# Nanobody replacements against PTS sugar transporter subunit IIB

Target, bacterial PTS sugar transporter subunit IIB: MDFSLVRVDNRLVHGQIIETWLPFLRATRIIVVNDEVASSFFRETVIRMAVPREVDVLVYGVEEFGLSDNARQNEDGRTIVLFSGLNDIMRAFEDGFRFPSLNIGNLYSDDCTLRCSPSVALAATDIAHIRTLLESGVTVELRSVPSDKPLDVRALLAPGNEQGR

Starting nanobody, numbered sequentially along the chain: QVQLQESGGGLVQAGGSLRLSCKASGIIVSRYTMTWYRQAPGKERELVALIFPSGIPLTVDSVKGRFTISRDNVQNTVYLEMNNLKPEDTAVYYCNAFDVDTLKDYWGQGTQVTVSS

Backbone model:
């Protein structure tokens, strides 16, 4: 079973996830894939306290998640997988993690970026990662909350599109 | 038949400047995402800079402020202006044209840049 959502979000678990994505997807589990959270009891605890008690929270380091078949099991398809950035998702992808689609919800950088939406600005390296995912057959969408119309990243990168509104 | 031809590489002392050119035929550069990659010996090919069909350029952080990508639509040519060159910039530089709609790309043969200390 594919995961209900594979999402990039700089803030990992926050109000948009809890108040919109969890009930929209009827998700029962959140997997956080992040080296800093996985190595910090306090950061993991803060995440668990923010999530409703009936939702399971699992935390993995990036290499651990990418290489572990057990970590990537999704028997009922009601799981949200969260990464804080495109670099970590590509690390897991290189280790064998596969998914049909990727949601970019929040991704910021102050450096030379292509601004795509109020919540998403893409650096040159993000574009390189997105190109790799597209070439691998992954659909990449920008969508902050479920009520937003999903925006295929190809529409933003095609000739003649306005950028950074 | 699509061809991308890089030129402008060579040997330069650290702190120096070079301008690479990528002249295209068989495509119109303003309809593609044009990208410069580089590959140092024993390393994987890495993105350096790109310019979208819209004309918006992006560079990687490691060359920010030193490298500038630009495009001349009349000459059908993409440039990489490289300033304040460092020995770690030593690599073969490749031009790439990528069509996001078809996922097809084209590669040049590469031009060597060597920065001596």
């Amino acid at each position: 079973m594919d995961f209900s959502l594979v999402r990039v979000d700089n803030r990992l678990v926050h109000g948009q996830i809890i108040e919109t994505w969890l009930p929209f997807l009827r998700a029962t589990r959140i997997i956080v894939v992040n080296d800093e959270v996985a190595s910090s009891f306090f950061r993991e605890t803060v995440i668990r306290m923010a999530v409703p008690r009936e939702v399971d929270v699992l935390v993995y380091g990036v290499e651990e998640f990418g290489l572990s078949d057990n970590a990537r099991q999704n028997e009922d398809g009601r799981t949200i997988v969260l990464f804080s950035g495109l670099n970590d998702i590509m690390r897991a992808f290189e280790d064998g993690f596969r998914f049909p689609s990727l949601n970019i919800g929040n991704l910021y950088s102050d450096d030379c970026t292509l601004r795509c939406s109020p919540s998403v600005a893409l650096a040159a390296t993000d574009i390189a990662h997105i190109r790799t995912l597209l070439e691998s057959g992954v659909t990449v969408e920008l969508r902050s909350v479920p009520s937003d119309k999903p925006l295929d990243v190809r529409a933003l990168l095609a000739p003649g599109n306005e950028q950074g509104r | 038949q699509v061809q991308l031809q890089e030129s402008g590489g060579g040997l330069v002392q650290a702190g120096g400047s070079l301008r690479l050119s990528c002249k295209a035929s068989g495509i119109i550069v303003s309809r593609y995402t044009m990208t410069w990659y580089r590959q140092a010996p024993g390393k994987e090919r890495e993105l350096v800079a790109l310019i979208f069909p819209s004309g918006i350029p992006l560079t990687v952080d490691s060359v920010k402020g030193r490298f500038t990508i630009s495009r001349d639509n009349v000459q059908n040519t993409v440039y990489l202006e490289m300033n304040n060159l460092k020995p770690e910039d030593t690599a073969v530089y490749y031009c790439n044209a990528f069509d996001v709609d078809t996922l097809k790309d084209y590669w040049g043969q590469g031009t060597q840049v060597t920065v001596s200390s």

All structures and binding effects described here are computed predictions, not laboratory measurements.

## P53I and V100Q

Problem: With the starting nanobody as the reference, what happens when P53I in CDR2 is combined with V100Q in CDR3?

Solution: The predicted effect is negative. In the reference, binder P53 rests against target P159, and binder V100 against target R154, L157 and A158. The mutant cannot be placed reliably on the target. Losing proline's rigidity or putting a polar amide on a largely nonpolar patch could each be responsible.

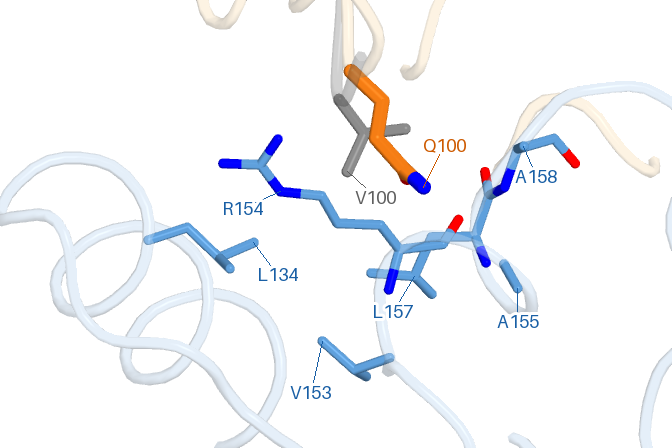
V100Q is overlaid on the earlier pose near target R154, L157 and A158, with the old side chain gray, the new one orange and target residues blue. Throughout, dashed lines are the polar contacts of just the one model drawn; a bond that most other predictions lack is treated as absent in the text.

## L50R

Problem: How does the reference respond to L50R in CDR2?

Solution: This replacement is predicted to weaken binding. Binder L50 lies against I127 on a target helix, while the arginine mutant has no dependable bound arrangement. A long, charged side chain probably suits this hydrophobic spot poorly.

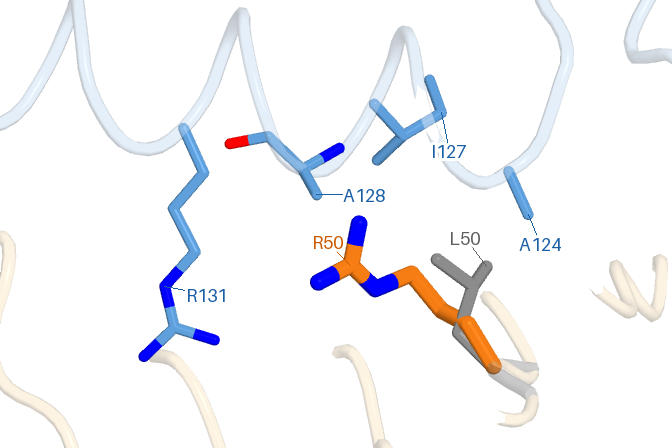
L50R is superimposed on the earlier pose beside target A124, I127, A128 and R131.

## I56T

Problem: Does I56T in CDR2 make a difference?

Solution: Predicted binding is essentially unchanged, so the reference stays. Binder I56 packs against target L114, which the smaller threonine only grazes. Elsewhere, binder T35 gains a hydrogen bond to target R131. Either this compensates or the packing at position 56 matters little.

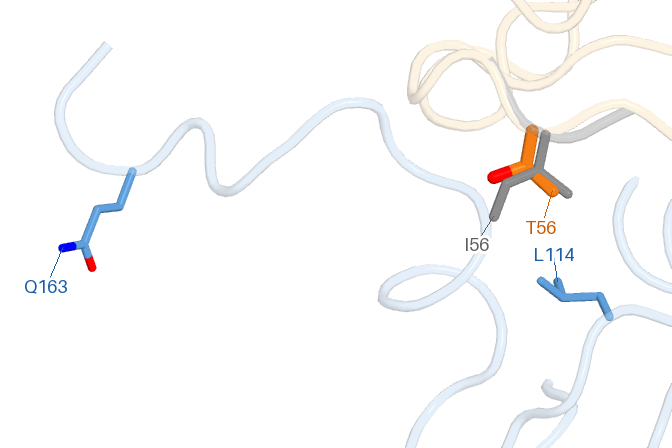
I56T is shown with target L114 and Q163.

## L58P

Problem: What follows from L58P in CDR2?

Solution: Predicted binding is reduced. Binder L58 sits against target T113, L114 and A124, and the model finds no convincing pose for the mutant. Proline has less reach and no backbone NH, so it may both sacrifice packing and distort the nanobody.

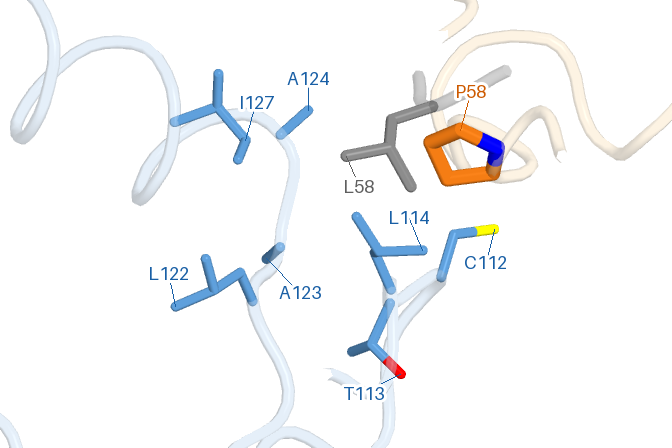
L58P appears near target T113, L114 and A124.

## D105E

Problem: What does D105E, which keeps the charge in CDR3, do?

Solution: It is predicted to impair binding. Binder D105 forms a salt bridge with target R131 but also lies near the negatively charged target E135. The mutant's placement is uncertain. Glutamate's extra methylene may misalign the salt bridge or bring the like charges closer.

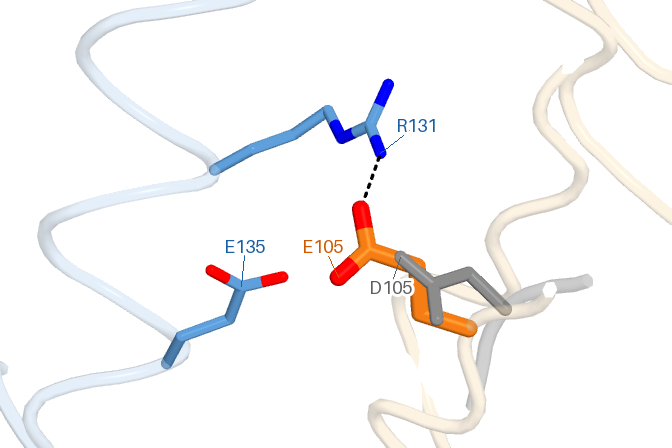
D105E is drawn with target R131 and E135.

## L50E

Problem: How does an acidic replacement in CDR2, L50E, fare?

Solution: The change is computed to be unfavorable. The reference has binder L50 against target I127, whereas the mutant yields no trustworthy complex. Since both charge signs fare poorly here, the likely problem is giving up a nonpolar contact for a group that prefers water.

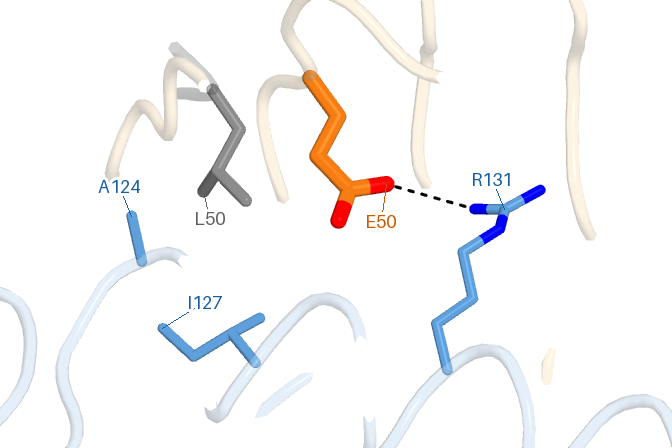
L50E is shown beside target A124, I127 and R131.

## F52L

Problem: What is the effect of F52L in CDR2?

Solution: Predicted binding is greatly improved, and this mutant becomes the reference. Leucine keeps the phenylalanine's contacts with target L114, I127 and L157. New packing appears between binder L47 and target T125, binder L50 and target A124, and binder P53 and target A158, although binder Y37 loses its hydrogen bond to target R131. The smaller hydrophobic side chain may let the surrounding surfaces settle closer together.

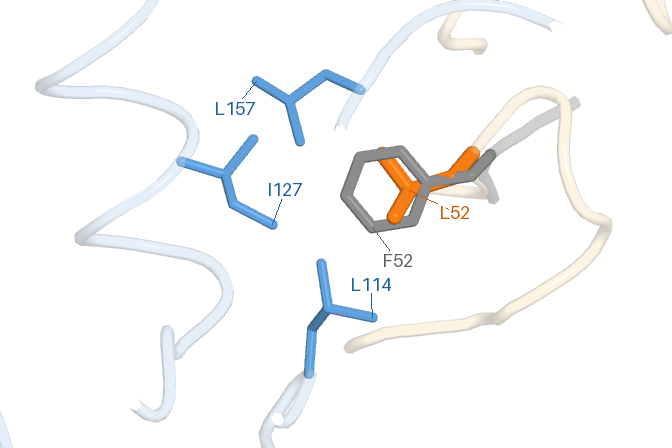
F52L is shown among target L114, I127 and L157.

## L103I

Problem: On the F52L reference, what does L103I in CDR3 do?

Solution: The predicted effect is negative. Binder L103 touches target L134, and isoleucine keeps that contact while also reaching target E135. The contacts do not explain the decline, though branching nearer the backbone might strain the loop.

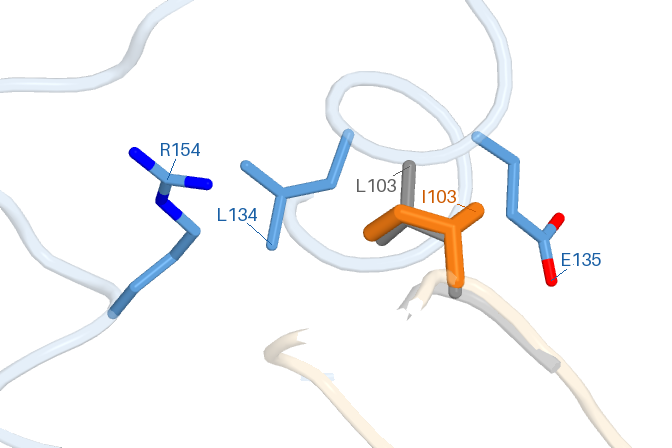
L103I appears with target L134, E135 and R154.

## P53L

Problem: How does P53L in CDR2 compare with the reference?

Solution: It is predicted to weaken binding severely. Binder P53 meets target A158 and P159, but leucine retains only A158, and binder L52 loses touch with target L157. Proline's ring probably holds CDR2 in a shape that fits this stretch of the target.

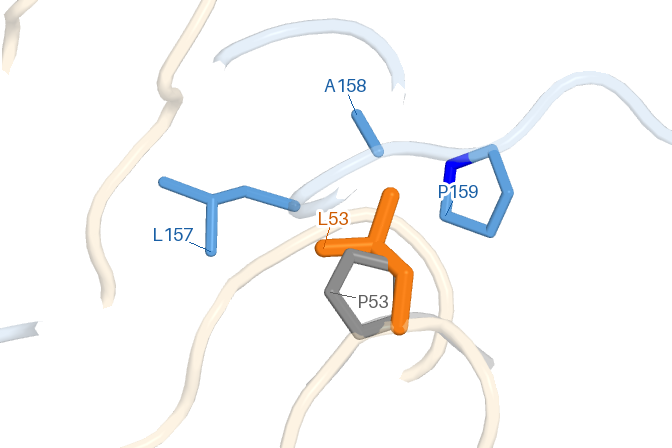
P53L is drawn beside target L157, A158 and P159.

## S30A and P53M

Problem: What results from pairing S30A in CDR1 with P53M in CDR2?

Solution: Together they are computed to be unfavorable. Binder position 30 has no consistent target contact before or after, and methionine preserves proline's contacts with target A158 and P159. A like-charge encounter between binder D61 and target D111 even disappears, so the contacts offer no explanation. A need for proline's rigidity would fit every mutant at position 53, but S30A cannot be ruled out.

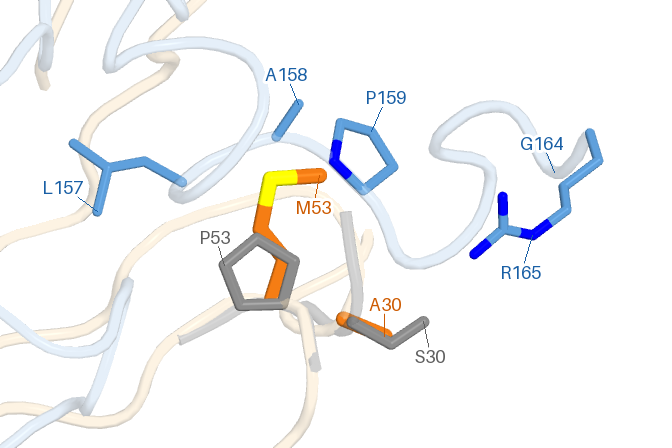
The P53M and S30A mutant is shown with target L157, A158 and P159.

## N96D

Problem: Does adding a negative charge to CDR3 through N96D matter?

Solution: Predicted binding stays about level, and the replacement is not kept. The hydrogen bond from binder N96 to target R131 becomes a salt bridge, while binder L52 loses contact with target L157. Because binder D105 already pairs with that arginine in the starting design, another acid may have little to add.

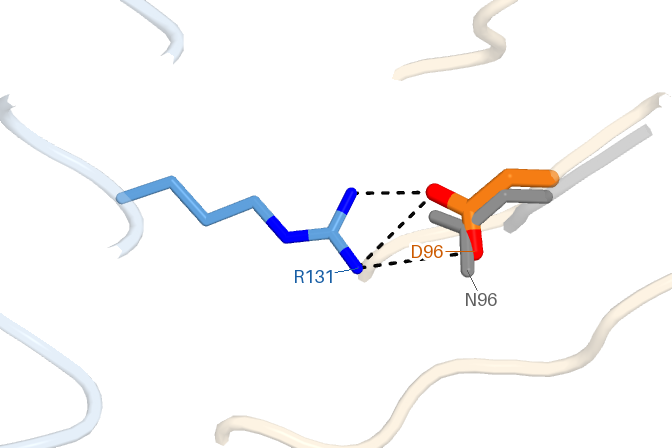
N96D is shown next to target R131.

## F98S

Problem: What happens with F98S in CDR3?

Solution: The predicted effect is strongly negative. The ring of binder F98 lies against target R131 and E135, and with serine no bound pose is credible. Long charged side chains offer packing surface along their carbon stems, which serine is presumably too small to cover.

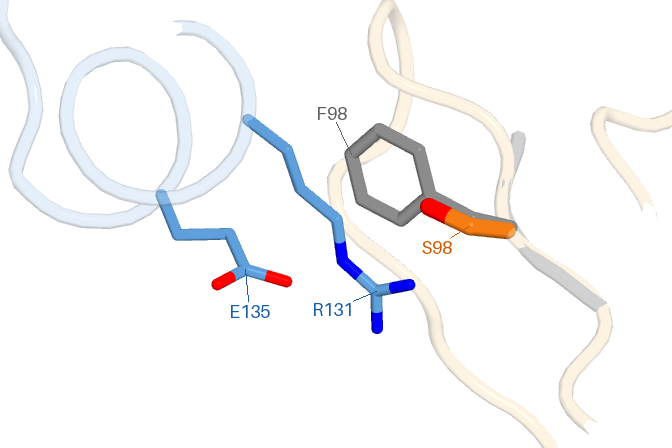
F98S is laid over the earlier pose near target R131 and E135.

## T33L

Problem: How does T33L in CDR1 affect the reference?

Solution: It is predicted to improve binding and joins F52L in the new reference. Binder T33 only brushes target L157, and leucine makes similarly light contact with target I127. Meanwhile, binder L52 stops packing against both residues. The contacts do not account for the gain, although a nonpolar side chain may suit these hydrophobic surroundings better.

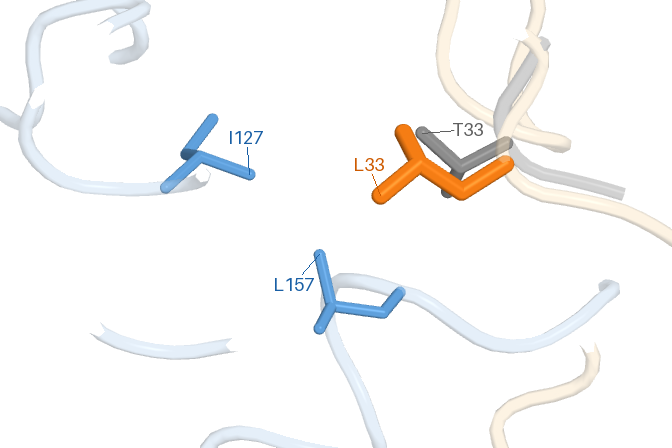
T33L appears with target I127 and L157.

## L50N

Problem: With T33L and F52L in place, what does the neutral, polar replacement L50N in CDR2 do?

Solution: Predicted binding is reduced. Binder L50 packs against target A124 and I127, whereas asparagine hydrogen-bonds to the A124 backbone. Binder L33 now packs on target I127, but binder L58 loses contact with target C112. As with arginine and glutamate, a polar group seems a poor substitute for leucine's hydrophobic fit.

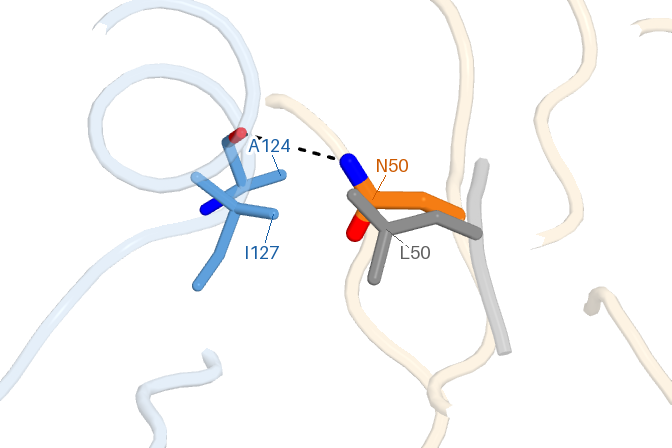
L50N is drawn beside target A124 and I127.

## F98W and D99S

Problem: What is the combined effect of F98W and D99S in CDR3?

Solution: The pair is predicted to strengthen binding, and both replacements enter the reference. Tryptophan keeps the phenylalanine's packing on target R131 and E135, extends to target L157 and hydrogen-bonds to E135. Binder position 99 has no lasting target contact as either residue. Binder L103 also gains packing on E135, and binder D105 is no longer close to that like charge. The larger ring and its NH donor plausibly help, but so might removing an acid, and neither replacement is tested alone.

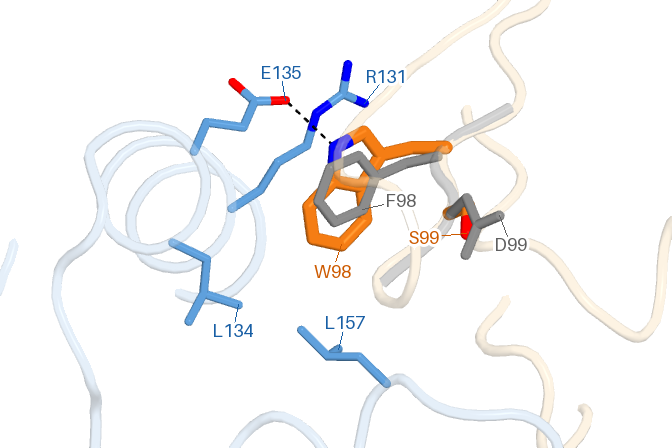
The F98W and D99S mutant is shown with target R131, L134, E135 and L157.

## What this target wants from a binder

The best design carries T33L, F52L, F98W and D99S. Its interface is modelled confidently, and its predicted binding is far better than that of the starting nanobody.

Final sequence: QVQLQESGGGLVQAGGSLRLSCKASGIIVSRYLMTWYRQAPGKERELVALILPSGIPLTVDSVKGRFTISRDNVQNTVYLEMNNLKPEDTAVYYCNAWSVDTLKDYWGQGTQVTVSS

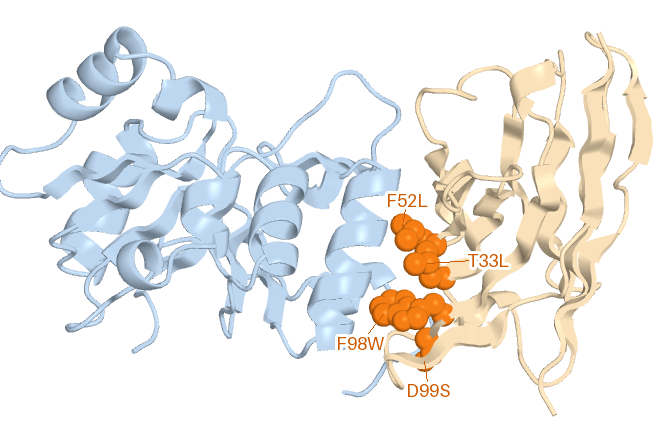
The final complex has the target in pale blue and the binder in pale orange, with side chains that differ from the start as orange spheres.

The predictions favor a nonpolar CDR2 face against target L114, A124 and I127. That means leucine at binder positions 50 and 58, and leucine over phenylalanine at 52, with another leucine nearby at 33 in CDR1. Binder P53 is best retained against target L157 to P159, while position 56 tolerates threonine.

In CDR3, they favor a large aromatic residue at 98 across target R131 and E135, with tryptophan doing best in combination with S99. Target R131 also pairs with binder D105 and accepts either asparagine or aspartate at binder position 96. Binder L103 covers target L134, and binder V100 meets target R154, L157 and A158, though its importance is not isolated.

The predictions argue against polar or charged residues at binder position 50, proline at 58, loss of proline at 53 and a small side chain at 98. Even the conservative replacements D105E and L103I are computed to be unfavorable, suggesting that this target demands the right shape as well as the right chemistry.